# Mutating a minibinder against a DJ-1/PfpI family protein

Our target is a bacterial DJ-1/PfpI family protein.

Target sequence: GNPGPTSTLVADCVQARPEDYDALLIPGGRAPEYRGRNGQVLALVRDFDAARKPVAAVCHGAQLLAAAGVLQGRACSAYPACAPEVRLAGGEYVDLPPDQAHVDGHLVTAPAWPAHPAWLARFLEALGTRISH

Starting minibinder: MRIHVYYAERGKYSFLFIWDEEEGVLRVFLYRGASVEDLARRITRYVLERGRPPVEIEALDPAYRGVVERIRRRYEELLAEALQ

All structures and binding effects here are computed predictions; none is measured.

## L60Q

We begin with L60Q, for which the computed result is much weaker binding. L60 sits in a binder loop and packs against the target's helical P117. With glutamine, the complex can no longer be modelled reliably. A polar amide is probably a poor partner for proline's nonpolar ring, and we keep the starting design.

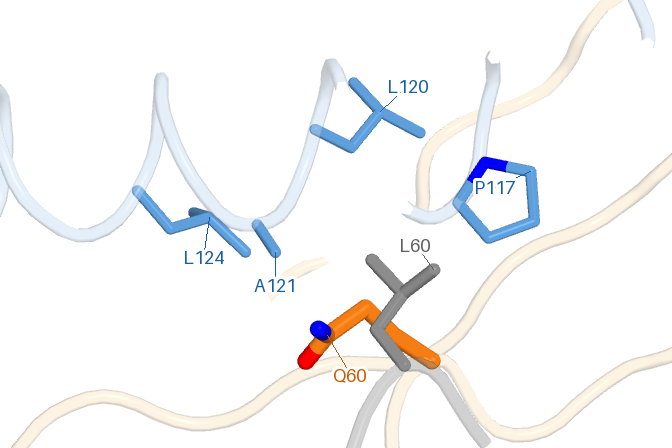
L60Q near target P117, L120, A121 and L124, with the old side chain gray, the new one orange and target residues blue. Only one of the repeated predictions is pictured each time, with dashes for its possible hydrogen bonds; the description keeps to bonds found in a majority of the models.

## F17I

F17I weakens predicted binding. From the binder's second strand, F17 rests on the target's helical L120 and L124. Isoleucine touches both, but the binder shifts: its R10 loses a hydrogen bond to the backbone of target L124, and its E21 leaves target W113. Hydrophobicity alone seems insufficient, so F17 stays.

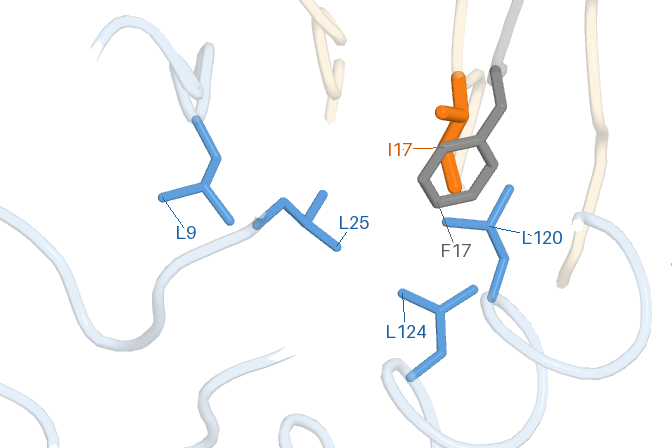
F17I among target L9, L25, L120 and L124.

## F17L

With F17L, the binder is expected to grip the target far worse. The packing on target L120 and L124 gives way to no dependable pose at all. Like isoleucine, leucine may lack the ring's breadth, though the contacts don't tell us why it fares worse still.

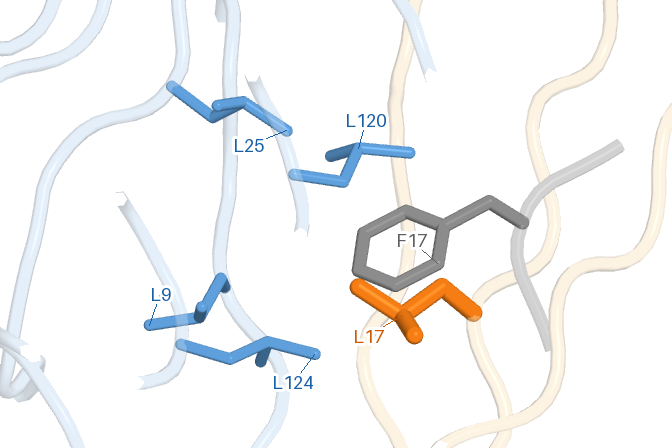
F17L with target L9, L25, L120 and L124.

## F17Y

With F17Y, the modelled binder holds the target less firmly. Tyrosine keeps target L120 but loses L124 as the binder moves. The ring is preserved, so its added hydroxyl may be awkward among these leucines. We stay with phenylalanine.

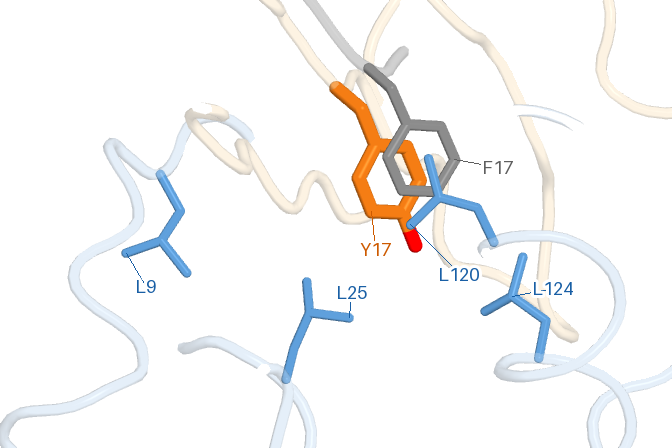
F17Y beside target L9, L25, L120 and L124.

## R10D

For R10D, we compute weaker binding. On the binder's first strand, R10 packs against target L124 and hydrogen-bonds to its backbone. Aspartate only grazes target G128, the pose changes, and binder E21 loses target W113. A short, charged side chain apparently cannot replace arginine's reach, and we leave it behind.

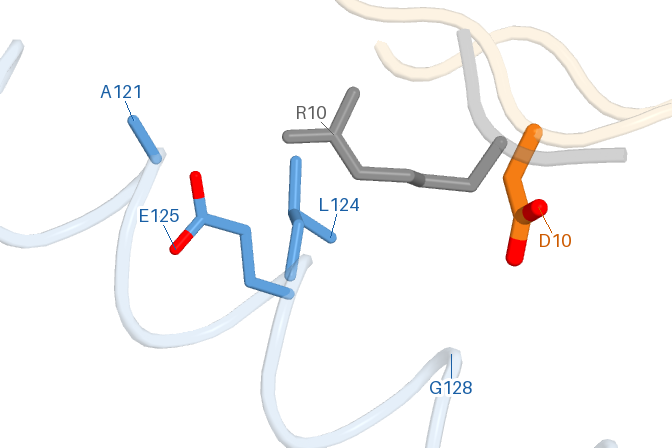
R10D near target A121, L124, E125 and G128.

## E58N

E58N has essentially no effect on predicted binding. E58, on the binder's fourth strand, just brushes target P117, and asparagine makes no lasting contact. The binder shifts, but there seems to be little to lose here. We keep E58 for now.

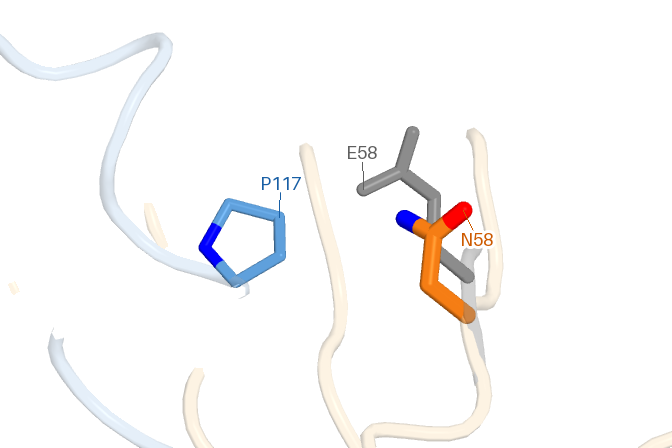
E58N next to target P117.

## H4L

With H4L, the binder is predicted to grip worse. Histidine and leucine both pack from the first strand onto the target's helical W113. But with leucine the binder moves, breaking its R10 hydrogen bond to target L124 and its E21 contact with W113. Perhaps histidine's flat ring seats better against tryptophan, so we retain it.

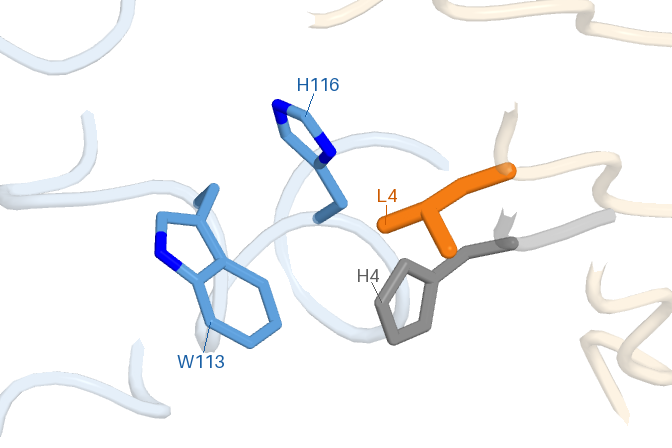
H4L beside target W113 and H116.

## W19Y

With W19Y, the modelled binder holds the target more firmly. Both side chains reach from the second strand to target W113 and H116, so the contacts don't explain the gain. The smaller ring may simply fit these aromatic neighbours more comfortably. This variant becomes the best design so far, and we build on it.

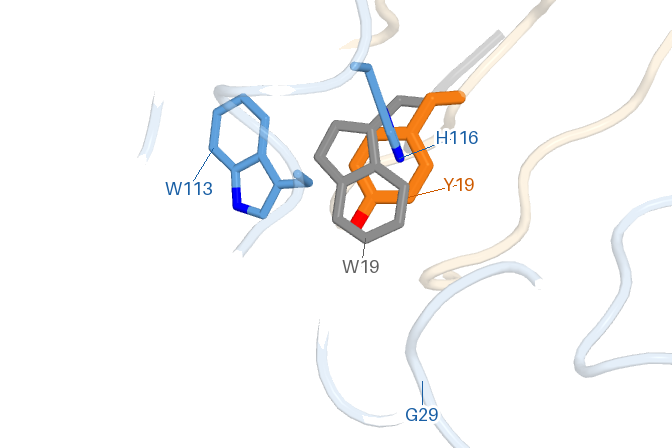
W19Y near target G29, W113 and H116.

## E21D

Our calculation for E21D gives much weaker binding. E21 packs from a binder loop onto target W113; aspartate loses that contact, and the pose shifts. Notice that the charge is unchanged. Glutamate's extra methylene probably supplies the necessary reach, and E21 stays.

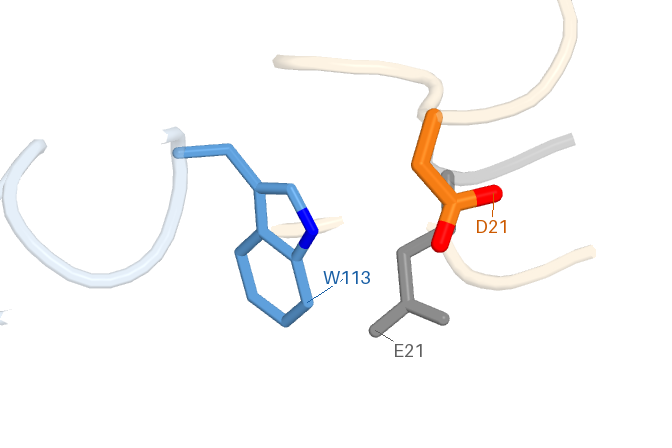
E21D next to target W113.

## V28I

V28I weakens predicted binding. V28, on the binder's third strand, packs against L9 in a target loop. Isoleucine keeps that contact and also reaches L25 in a target strand. So an added contact need not help. Crowding is possible, though the contacts don't establish it, and we keep valine.

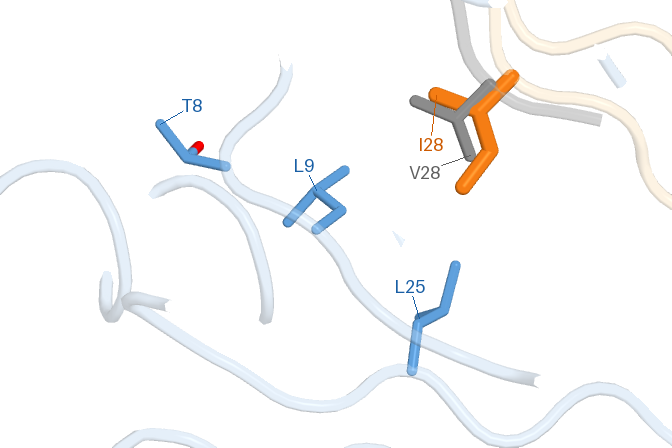
V28I among target T8, L9 and L25.

## R10L

With R10L, the binder is expected to grip better. It gives up arginine's packing and hydrogen bond at target L124, and leucine settles farther along the helix, on L127 and G128. Nonpolar packing there plausibly outweighs the lost bond. The best design so far now carries W19Y and R10L.

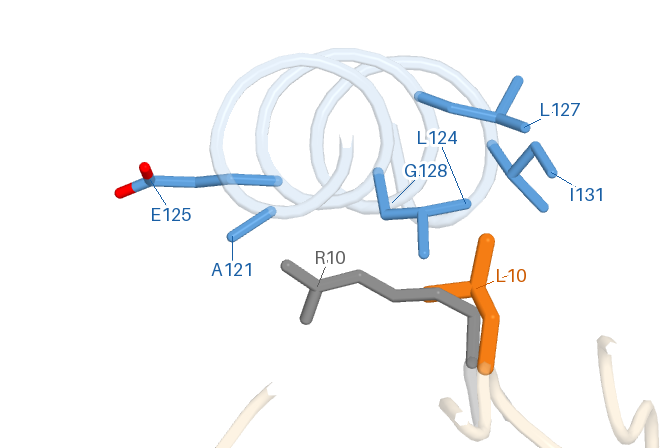
R10L near target A121, L124, E125, L127, G128 and I131.

## Y6I, F15Y, F17A and L26F

With Y6I, F15Y, F17A and L26F together, the binder is predicted to hold the target far less firmly. Consider what these strand residues do beforehand. Y6 hydrogen-bonds to target H116 and packs on H116, P117 and L120. Binder F15 covers target L124, binder F17 covers target L120 and L124, and binder L26 meets target H116 and W119.

Afterwards, no reliable pose emerges. F17A is a suspect, given the other substitutions there, but we cannot single out any mutation. None is kept.

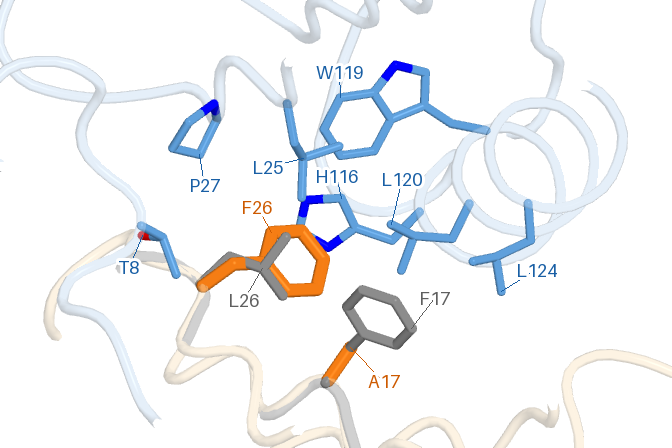
L26F and F17A, with the variant laid onto the earlier design's pose, near target L25, H116, W119, L120 and L124.

## L10D

For L10D, the computed outcome is much weaker binding. Leucine's packing on target L127 and G128 dwindles to a glancing touch on G128, and the binder moves. As before, aspartate seems too short and polar to cover this helix. L10 remains.

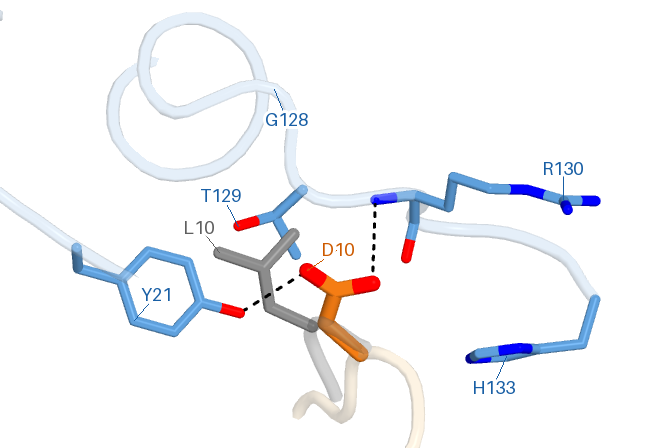
L10D, with the old binder laid onto the new pose, near target G128, T129, R130 and H133.

## L30P

L30P leaves predicted binding about the same. L30, on the binder's third strand, only skims target P3, and proline has no persistent contact. Proline often disrupts strands, but this peripheral position appears to tolerate it. The best design so far is unchanged.

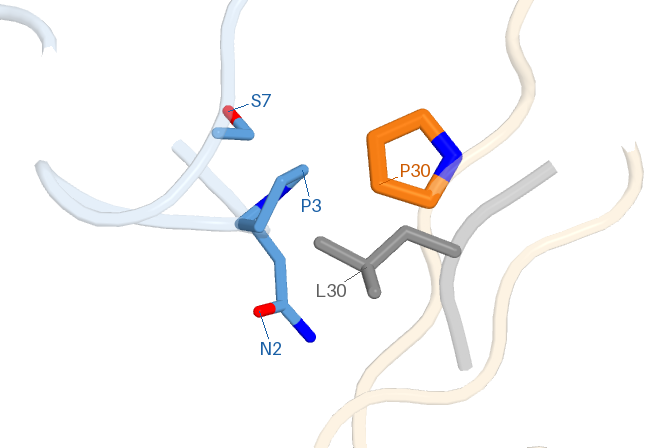
L30P near target N2, P3 and S7.

## Y19R

With Y19R, the binder is expected to grip far worse. Tyrosine packs on target W113 and H116, whereas arginine yields no trustworthy pose. Arginine can stack on aromatic rings in general, but this spot seems to prefer a rigid, neutral ring. We keep Y19.

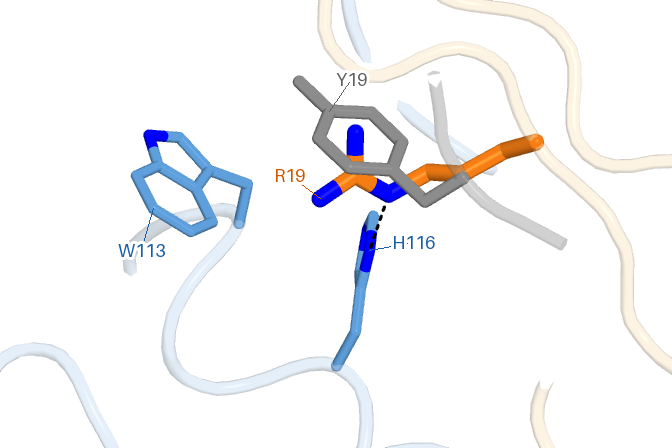
Y19R beside target W113 and H116.

## F29L

With F29L, the modelled binder holds the target about as firmly. F29 packs from the third strand onto target P5; leucine lets go, and the pose shifts. That contact, near the start of the target chain, apparently contributes little. With nothing gained, F29 stays.

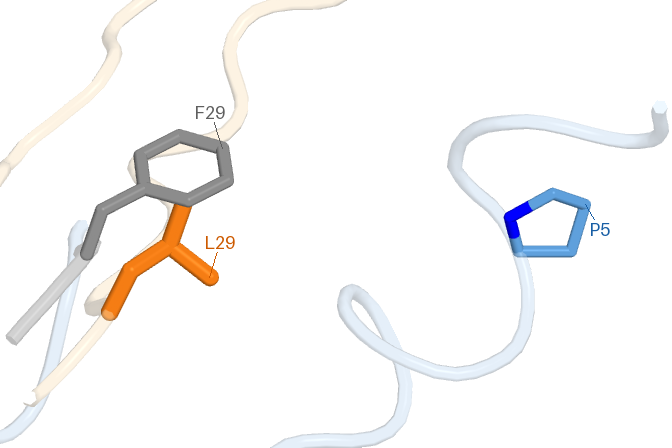
F29L next to target P5.

## Y13R, E23A, L30P and E58M

For Y13R, E23A, L30P and E58M together, we compute tighter binding. By now Y13, on the binder's second strand, has no stable contact; arginine there packs on T8 in a target loop and hydrogen-bonds to it. Binder M58 packs on target P117, which glutamate only brushed. Binder position 23, in a loop, has no steady partner before or after, and P30 loses leucine's faint touch on target P3.

The new contacts are plausible contributors, and L30P alone changed little. But the pose also shifts, and no variant isolates the other mutations, so we credit the set and keep it whole.

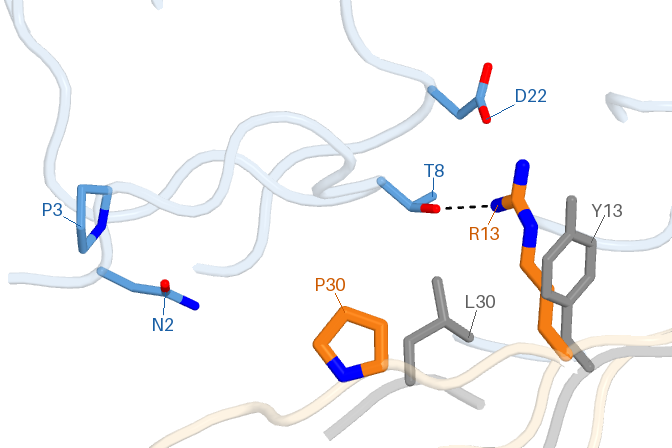
Y13R and L30P near target N2, P3, T8 and D22.

## The resulting design

That variant is our best overall. It combines R10L, Y13R, W19Y, E23A, L30P and E58M, has a confidently modelled interface, and is predicted to bind far better than the start.

Final minibinder: MRIHVYYAELGKRSFLFIYDEEAGVLRVFPYRGASVEDLARRITRYVLERGRPPVEIMALDPAYRGVVERIRRRYEELLAEALQ

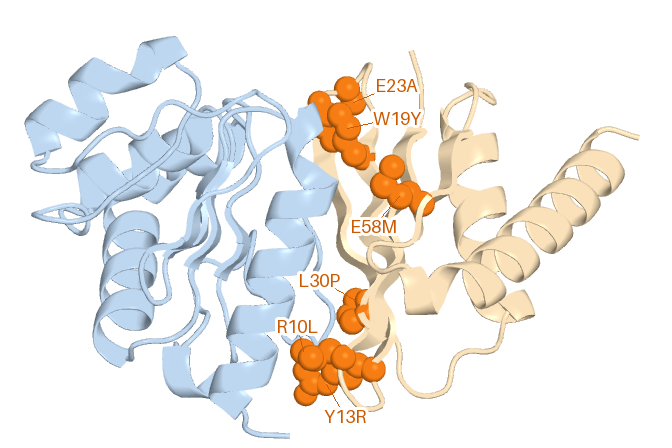
The whole final complex, with the target pale blue, the binder pale orange and side chains that differ from the start as orange spheres.

## What this target wants

So what do the predictions favor? Chiefly, well-fitted aromatic and nonpolar side chains laid across the target's helical surface from W113 to I131. Around target W113, they favor binder H4, tyrosine at 19, which also meets target H116, and the length of glutamate at 21. They favor phenylalanine at binder position 17, against target L25, L120 and L124. Leucine suits binder position 10, against target L127, G128 and I131, and position 60, against target P117. Valine suits binder position 28, against target L9.

Binder Y6, F15 and L26 fill out this surface, with Y6 hydrogen-bonding to target H116. Binder R13 adds a hydrogen bond to target T8, and binder M58 adds packing on P117. All of these are changed only in groups, so their individual worth is uncertain. Binder positions 29 and 30 look more forgiving.

The predictions argue against aspartate at binder positions 10 and 21, arginine at 19 and glutamine at 60. They also warn against seemingly mild swaps: leucine at 4, isoleucine at 28, and isoleucine, leucine or tyrosine at 17. On this surface, a side chain's shape and reach appear to matter as much as its chemical class.